# Reshaping a nanobody against a TRAM domain-containing protein

The surface covered by this nanobody consisted mostly of strands, with a short acidic turn beside them. It belonged to a TRAM domain-containing protein from Verrucomicrobiota, and the sequence used may be just one domain. All structures and binding effects described here were computed, not measured.

Target: MQRPKVDDQLTLLTDTGKAEALCAEVLDDPAVEDGIILKVLARGSFERGQQCWIEDEDGSKIGATVKGVEPKQTIDTEVTLSAVLPSE

Starting nanobody: QVQLVESGGGLVQAGGSLRLSCAASGSTSNIYAMGWYRQAPGKQREVVATSLEGLPPSYADSVKGRFTISRDNDKNTVDLQMNNLKPEDTADYYCRALKDVGPYTSADYWGQGTQVTVSS

The predicted pose of the binder on its target:
């Protein structure tokens, strides 16, 4: 899976189902080689420590862990995810 | 369609162990997650343990260190090893499977449940 970009349309595959996610922010994780921190806007219930797949429009997936959950005043939730991009 | 059949429930003394098993049959391709849920009388159904294929399993805090979920992809089964059982673990235990069926869409399947009773 290629590095996500702001405004990319992503899918989260969780233990409760699939959720549409809009990429709002992408940062490098300085503590982890090839690590990234994503902030996405998604609908649904999420919990810190939850495991999920992040899937791009091509169907490529990477594993991620929910690091933060910030409900918005809209129906969306800001979800912070940590993931490791595959080499090359 | 997917059919889920649970087994392994029963009556056990506190401190004991049980192993639950769930077998999936039918159109099992694209099942990406399996898990165990439980419902005690008068309470809402709650997650116990889940396994997304290729990722580490997840556990409810109340069962961490005591329960272990495992999958056998060749047999399309998911098992729950329950150790050091407590009366609070008494519930109907349900197997769940999630199938990837399209963009943003999953199909949700549940078994009929198996009863676990832990006596003091």
């Amino acid at each position: 899976m290629q590095r996500p970009k702001v405004d990319d349309q992503l899918t989260l595959l969780t233990d409760t189902g699939k959720a549409e996610a809009l990429c709002a922010e992408v940062l490098d994780d300085p503590a982890v080689e090839d690590g990234i921190i994503l902030k996405v806007l998604a609908r649904g219930s999420f919990e810190r420590g939850q495991q999920c797949w992040i899937e791009d429009e091509d169907g490529s997936k990477i594993g991620a862990t929910v690091k933060g959950v910030e409900p918005k005043q809209t129906i969306d939730t800001e979800v912070t995810l940590s993931a490791v991009l595959p080499s090359e | 369609q997917v059919q889920l059949v649970e087994s392994g429930g029963g009556l056990v003394q506190a401190g004991g162990s049980l192993r639950l098993s769930c077998a999936a049959s039918g159109s099992t391709s694209n099942i990406y997650a399996m898990g165990w849920y439980r419902q005690a009388p008068g309470k809402q159904r709650e997650v116990v343990a889940t396994s997304l294929e290729g990722l580490p399993p997840s556990y409810a805090d109340s069962v961490k260190g005591r329960f272990t979920i495992s999958r056998d992809n060749d047999k399309n089964t998911v098992d729950l090893q329950m150790n050091n059982l407590k009366p609070e673990d008494t519930a109907d235990y349900y197997c769940r499977a999630l199938k990837d069926v399209g963009p943003y869409t999953s199909a949700d399947y549940w078994g009929q449940g198996t009863q676990v009773t832990v006596s003091s």

Numbering is sequential along each chain and follows no antibody scheme. At the outset, CDR1 lay against target L13, CDR2 spanned target T14, D15 and Q51 to W53, and CDR3 followed the target from D15 to E20. Each mutant was made from the incumbent, the best design up to that point, and compared with it. Replacements always refer to the binder.

## Y104L+S106T

With Y104L+S106T in CDR3, predicted affinity rose, and this mutant became the incumbent. The tyrosine had rested on target T11 and E20, whereas the smaller leucine kept only E20. Threonine preserved the serine's contact with target K18 and also reached G17. Its extra methyl group may have improved the fit, though the two replacements were not separated.

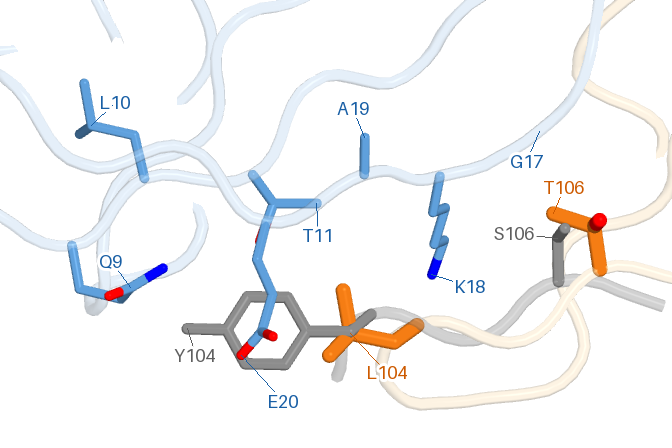
Y104L+S106T near target T11, G17, K18 and E20, with old side chains gray, new ones orange and target residues blue. In every panel, a dashed line is a polar contact in that particular model; some don't hold up in repeat predictions, and the text doesn't count them.

## L52I+R96H

L52I+R96H was expected to enhance affinity, and both replacements were carried forward. In CDR2, isoleucine still lay against target T14 and D15 but gave up the leucine's contact with C52. At the base of CDR3, arginine had hydrogen-bonded to the backbone of target D15, which histidine only grazed. Since contacts were lost, they do not explain the gain.

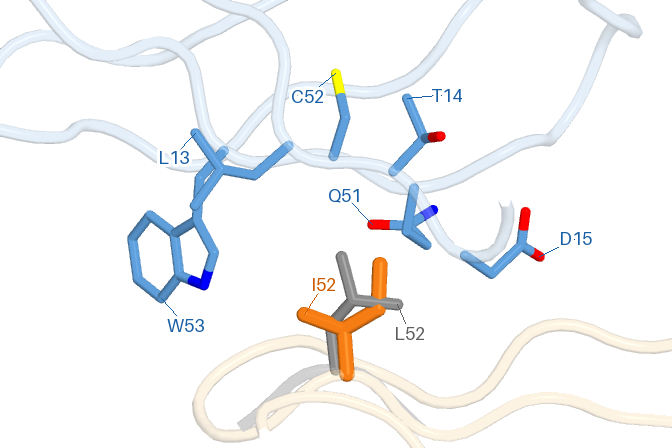
L52I beside target T14, D15 and C52.

## S58L+L98Q+T105Q

Predicted affinity fell sharply with S58L+L98Q+T105Q, and the complex could no longer be modelled reliably. Binder S58 and T105 had been marginal to the interface, but L98 in CDR3 had leaned on target D15 and T16. A polar glutamine may have covered that turn poorly, although any of the three could have been responsible.

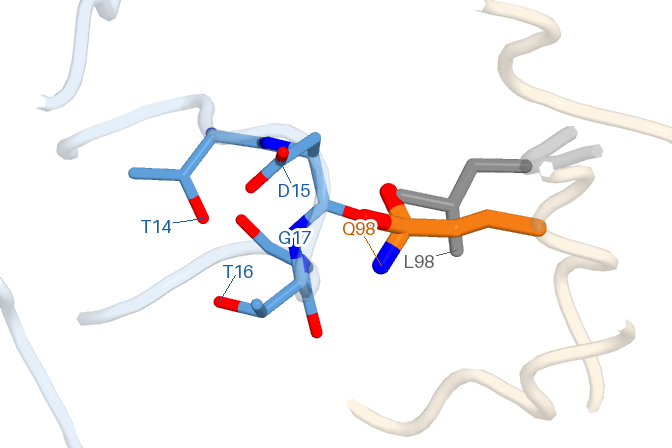
L98Q at the target stretch from T14 to G17.

## P57I+G102A

P57I+G102A was predicted to diminish binding greatly. The CDR2 proline had brushed target Q51, and isoleucine found no stable partner. In CDR3, alanine kept the glycine's backbone hydrogen bond to target K18, while binder P103 added another and L98 reached target G17. These contacts do not account for the loss; exchanging proline and glycine may instead have disturbed the loops' preferred shapes.

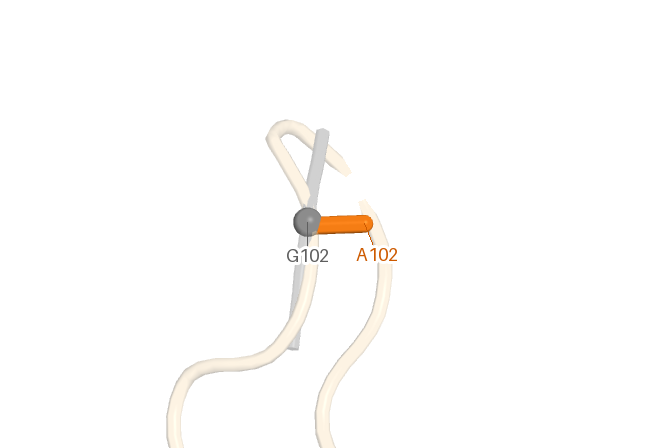
G102A, with no target residue close enough to be drawn.

## I52L+E53I+H96R

The combination I52L+E53I+H96R was expected to hurt. Two replacements restored starting residues and their contacts, leucine with target C52 and arginine with the backbone of target D15. Binder position 53 hydrogen-bonded to target W53 through its main chain, so isoleucine preserved that bond. The decline agreed with the earlier benefit of L52I+R96H and left the effect of E53I unresolved.

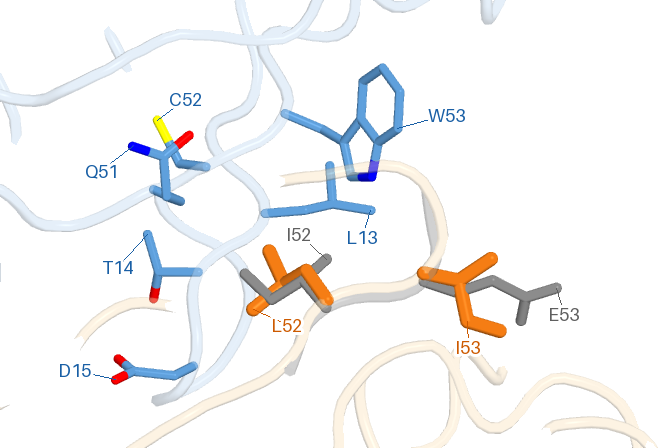
I52L+E53I near target T14, D15, C52 and W53.

## P57L+S58K+L98I

P57L+S58K+L98I left predicted affinity essentially unchanged, so the incumbent stayed. Where serine had only skimmed target G49 to Q51, lysine rested on G49 and formed a salt bridge with target E47. Isoleucine covered target D15 and T16 as leucine had, and binder I52 gained target Q51, but L57 made no lasting contact. The salt bridge may have been worth little, or been offset by the other replacements.

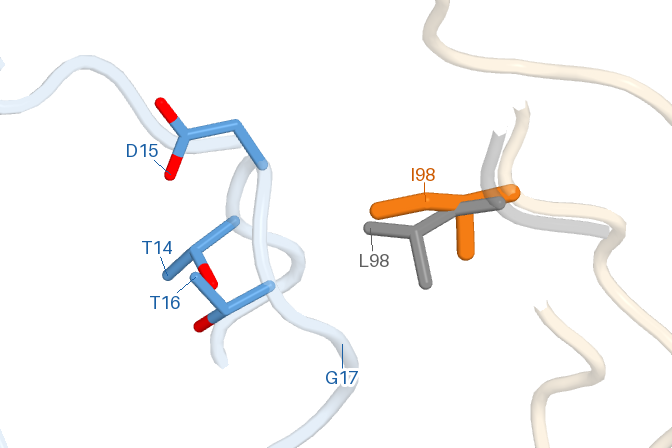
L98I next to target D15 and T16.

## L55F+D100E+P103N

L55F+D100E+P103N was expected to reduce affinity severely, and no dependable binding pose emerged. The CDR2 leucine had nestled against target Q51, C52 and W53, where a phenyl ring may have been too bulky. In CDR3, glutamate kept the charge of the aspartate that had paired with target K18 but changed its reach. Asparagine also removed a proline's restraint on that loop.

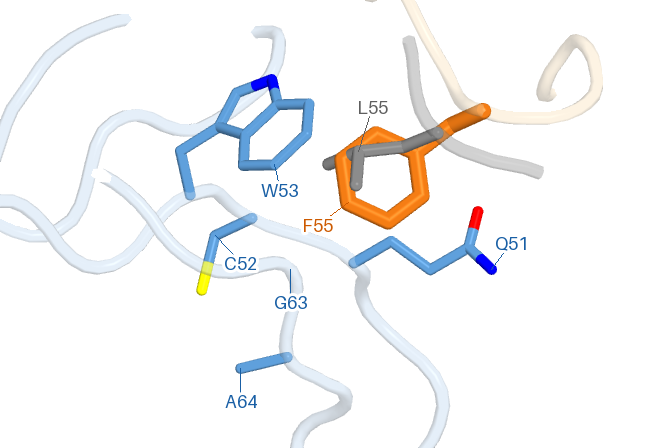
L55F against target Q51, C52 and W53.

## G54V+L55D+T105D

A large drop in predicted affinity followed G54V+L55D+T105D, which left the binder's placement uncertain. Binder G54 had been in slight contact with target W53, and T105 with target K18. Aspartate at 55 put a charge where leucine had covered target Q51 to W53, plausibly a costly exchange. Valine may also have strained the CDR2 turn.

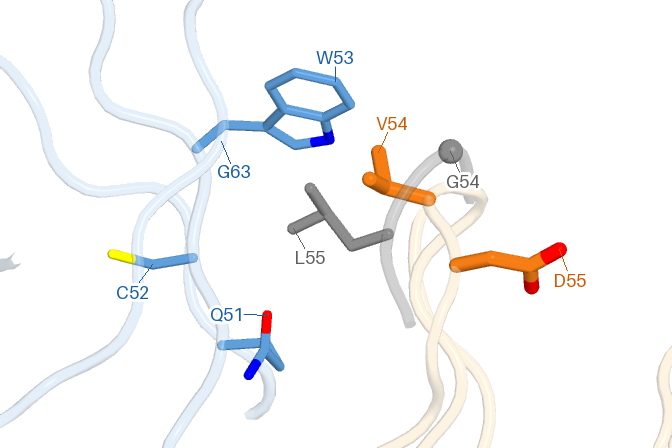
G54V+L55D laid onto the earlier design's pose, near target Q51, C52 and W53.

## L55I+T105I

L55I+T105I was predicted to diminish binding substantially. Isoleucine at 55 met the same target residues as leucine, Q51, C52 and W53, and position 105 still only grazed target K18. The contacts therefore offered no explanation. Branching closer to the backbone may have spoiled the fit at 55, but T105I could also have carried the cost.

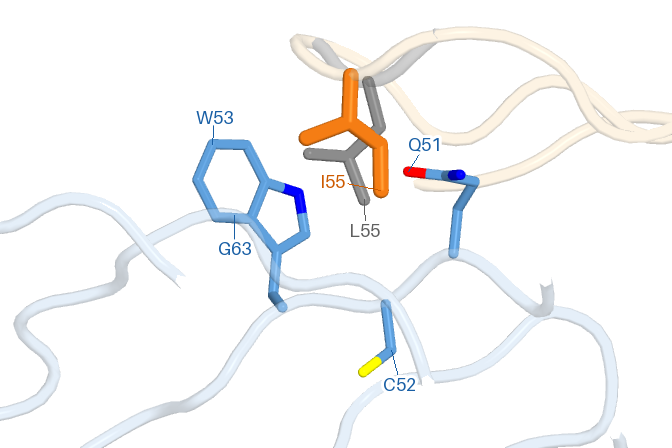
L55I alongside target Q51, C52 and W53.

## T50H+P103E+T106N

With T50H+P103E+T106N, predicted affinity fell steeply. Histidine in CDR2 stayed against target D15 but lost the threonine's hydrogen bond to it, and asparagine at 106 loosened the packing on target G17 and K18. Binder E103 gained a backbone hydrogen bond to K18, and L98 reached G17. These additions apparently did not compensate for what the two threonines, or the proline, had provided.

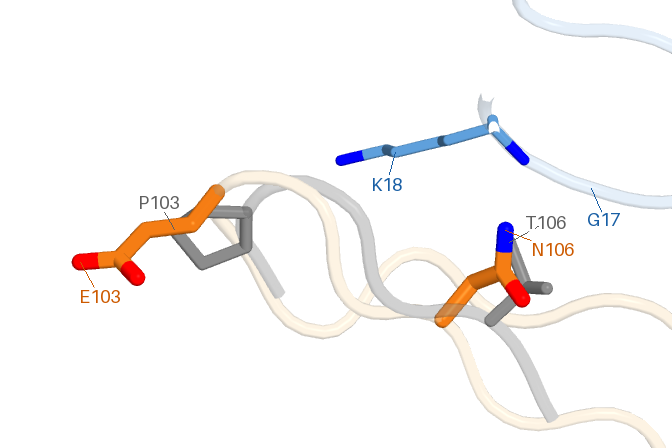
P103E+T106N near target G17 and K18.

## Y32T+H96R

Y32T+H96R was expected to hurt considerably. Threonine in CDR1 kept contact with target L13 but lost the tyrosine's hydrogen bond to the backbone of target T14. Arginine at 96 merely brushed target D15 and T16, without recovering its original hydrogen bond. Threonine offered L13 less nonpolar surface, which may have contributed.

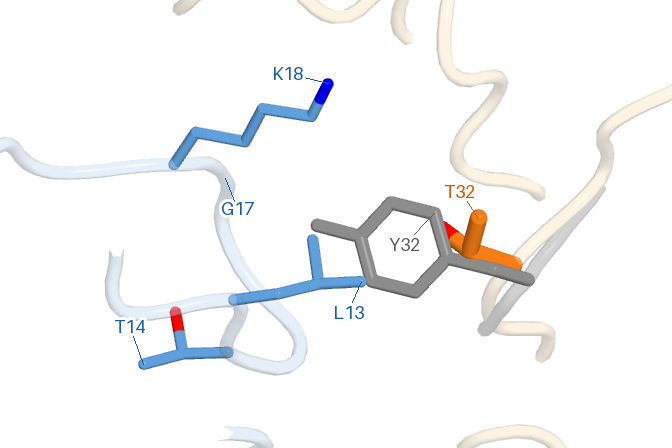
Y32T beside target L13 and T14.

## Y32I+A33V+S58R

Y32I+A33V+S58R was predicted to boost binding and became the new incumbent. Arginine turned the marginal position 58 into one that formed salt bridges with both target D15 and E47 and lay against Q50. Valine reached target D15, where alanine had made no consistent contact. Isoleucine stayed on target L13 without the tyrosine's hydrogen bond, so that bond was dispensable in this setting.

Nearby, binder I52 gained target Q51, while L98 lost target D15 and T106 lost target G17. Arginine's broad cationic group, spanning two carboxylates, was a plausible source of the gain, but the CDR1 replacements may have shared in it.

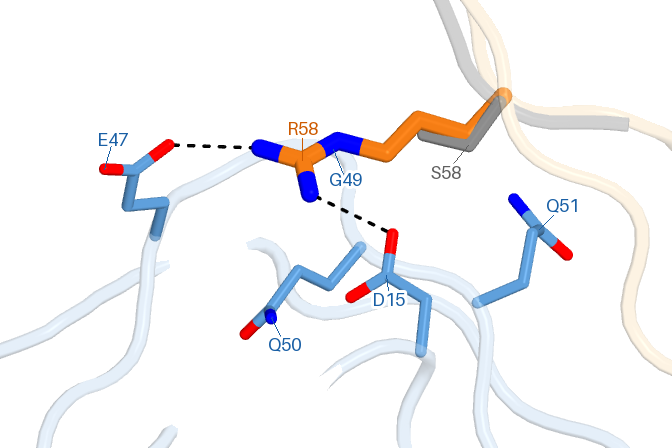
S58R among target D15, E47 and Q50.

## V33I+L55T

V33I+L55T was expected to reduce affinity greatly, and its docking became unreliable. The larger isoleucine may have crowded target D15, which valine had already reached. Threonine was shorter and more polar than the leucine it replaced, and probably covered target Q51 to W53 less well.

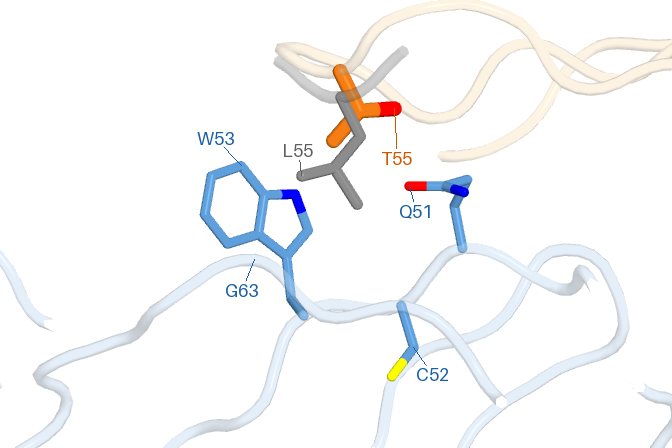
L55T laid onto the earlier design's pose, by target Q51, C52 and W53.

## E53L+R58T+T106N

Predicted affinity plunged with E53L+R58T+T106N, and no trustworthy complex was obtained. Threonine at 58 had neither the length nor the charge to bridge target D15 and E47. Asparagine replaced the threonine resting on target K18, and leucine replaced the glutamate whose backbone bonded to target W53. CDR2 and CDR3 may thus have been weakened together.

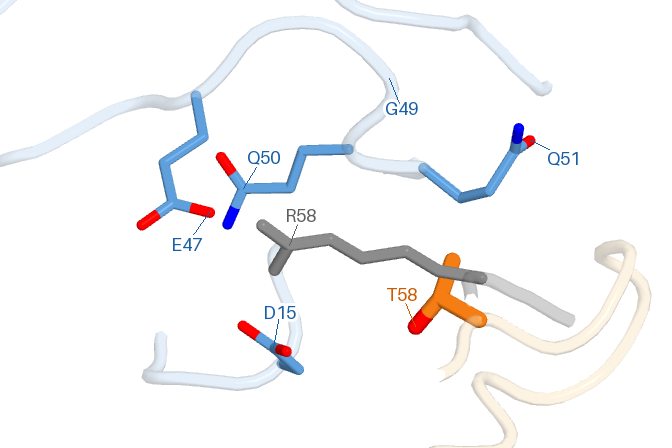
R58T near target D15, E47 and Q50.

## L55T+R58K

L55T+R58K was expected to hurt badly, and the binder's position could not be assigned with confidence. Lysine retained the charge facing target D15 and E47, although in an earlier mutant it had paired only with E47. That mutant had held its ground, so suspicion fell more on the loss of leucine against target Q51 to W53.

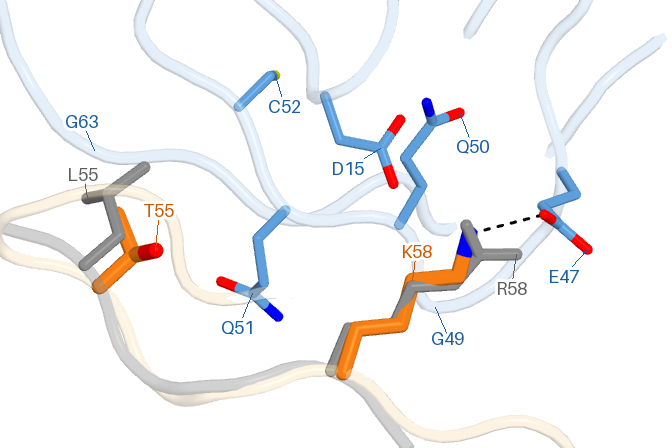
L55T+R58K near target D15, E47, Q51 and C52.

## G54W+L98E

G54W+L98E was predicted to diminish binding drastically, leaving no credible pose. Tryptophan introduced great bulk where glycine had just reached target W53. Glutamate replaced the leucine on target T16 and would have brought a negative charge near target D15. Crowding, repulsion or both could have been at work.

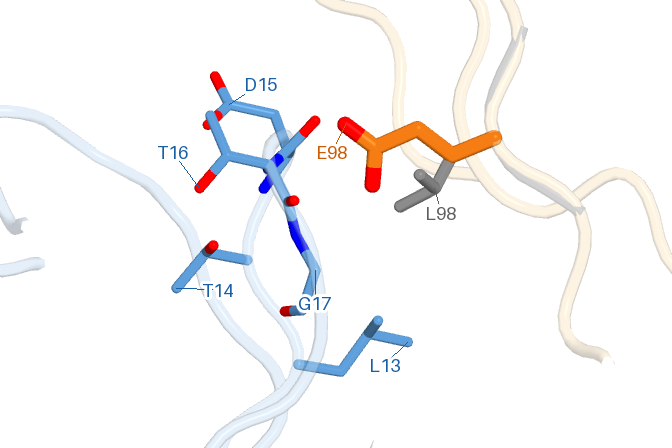
L98E laid onto the earlier design's pose, near target D15 and T16.

## L55V+D100Y+G102Q

For L55V+D100Y+G102Q, predicted affinity fell a long way and the modelled complex was doubtful. Valine shortened the side chain facing target Q51 to W53, and tyrosine removed the charge that had paired with target K18. Glutamine could in principle have kept the glycine's backbone bond to K18, but may have disfavored the required loop shape.

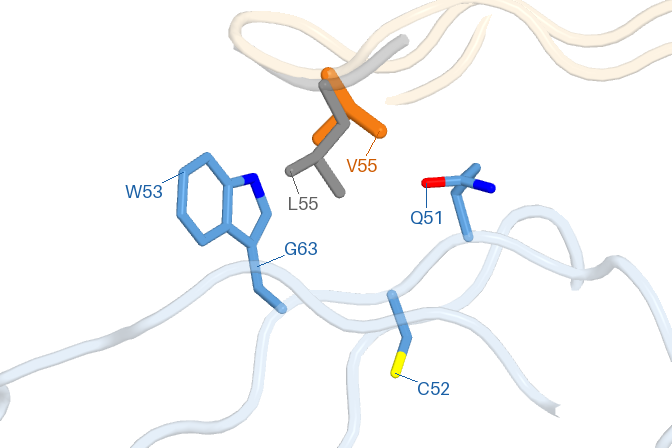
L55V laid onto the earlier design's pose, beside target Q51, C52 and W53.

## I52V+G54R

I52V+G54R was expected to reduce affinity markedly. Valine kept target D15 but lost the isoleucine's contacts with T14 and Q51. Arginine lay more fully against target W53 than glycine had, yet brought its positive charge close to target K61. Thinner packing and repulsion were both reasonable explanations.

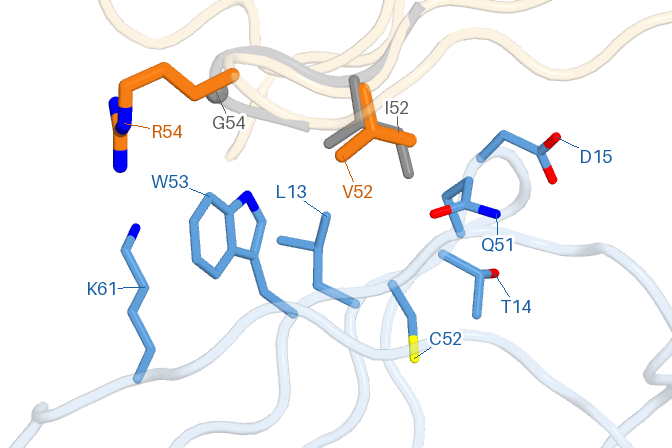
I52V+G54R near target T14, D15, Q51, W53 and K61.

## E53L+R58T

E53L+R58T lowered predicted affinity, so the incumbent stood. Leucine kept the backbone bond to target W53. Threonine touched target Q51 but lost both of arginine's salt bridges, and binder T50 lost its hydrogen bond to target D15, suggesting a weaker hold on that aspartate. The same pair had fared much worse with T106N added, which argued for threonine at 106, at least in this background.

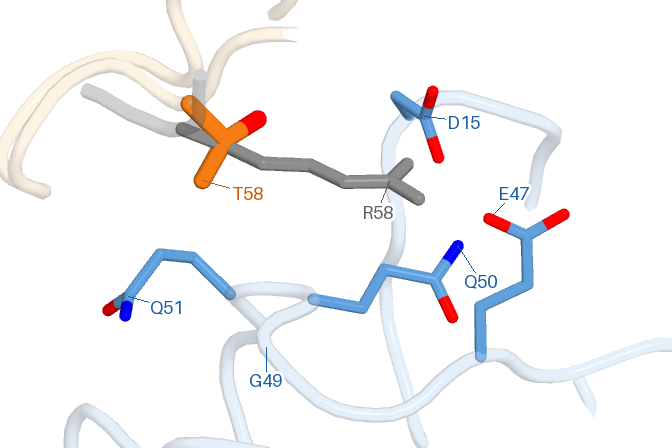
R58T with target D15, E47, Q50 and Q51.

## The design with Y32I+A33V+L52I+S58R+R96H+Y104L+S106T

The best design combined Y104L+S106T, L52I+R96H and Y32I+A33V+S58R. Its predicted affinity was far above that of the starting nanobody, and its interface was modelled with confidence.

Final nanobody: QVQLVESGGGLVQAGGSLRLSCAASGSTSNIIVMGWYRQAPGKQREVVATSIEGLPPRYADSVKGRFTISRDNDKNTVDLQMNNLKPEDTADYYCHALKDVGPLTTADYWGQGTQVTVSS

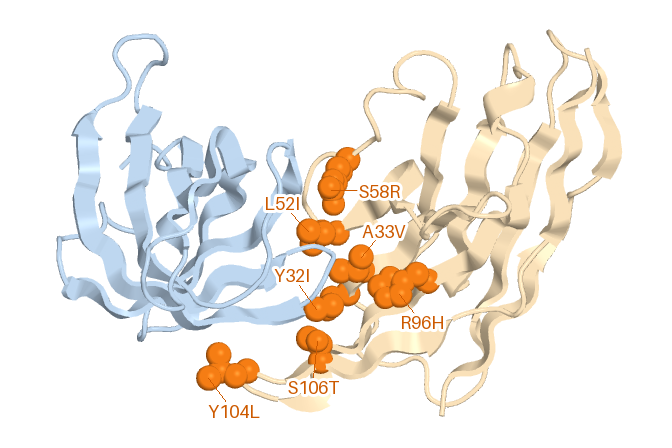
The whole final complex, with the target pale blue, the binder pale orange and side chains that differ from the start as orange spheres.

## What this target wanted from a binder

Because replacements came in groups, most preferences remained inferences. The predictions favored surrounding target D15 with a hydrogen-bonding threonine at binder position 50, compact aliphatic residues at 33 and 52, and an arginine at 58 that also reached target E47. They favored leucine at 55 against target Q51 to W53, since every mutant that changed it suffered heavily, and nonpolar residues at 32 and 98 against target L13 and T16.

Around target K18, the favored arrangement was binder D100 for the salt bridge, G102 and P103 for backbone hydrogen bonds, and T106 for packing, with L104 on target E20. The better designs also kept binder E53, backbone-bonded to target W53, and H96. The predictions argued against larger residues in place of binder G54 or G102, polar residues at 55 or 98, and like charges near target D15 or K61.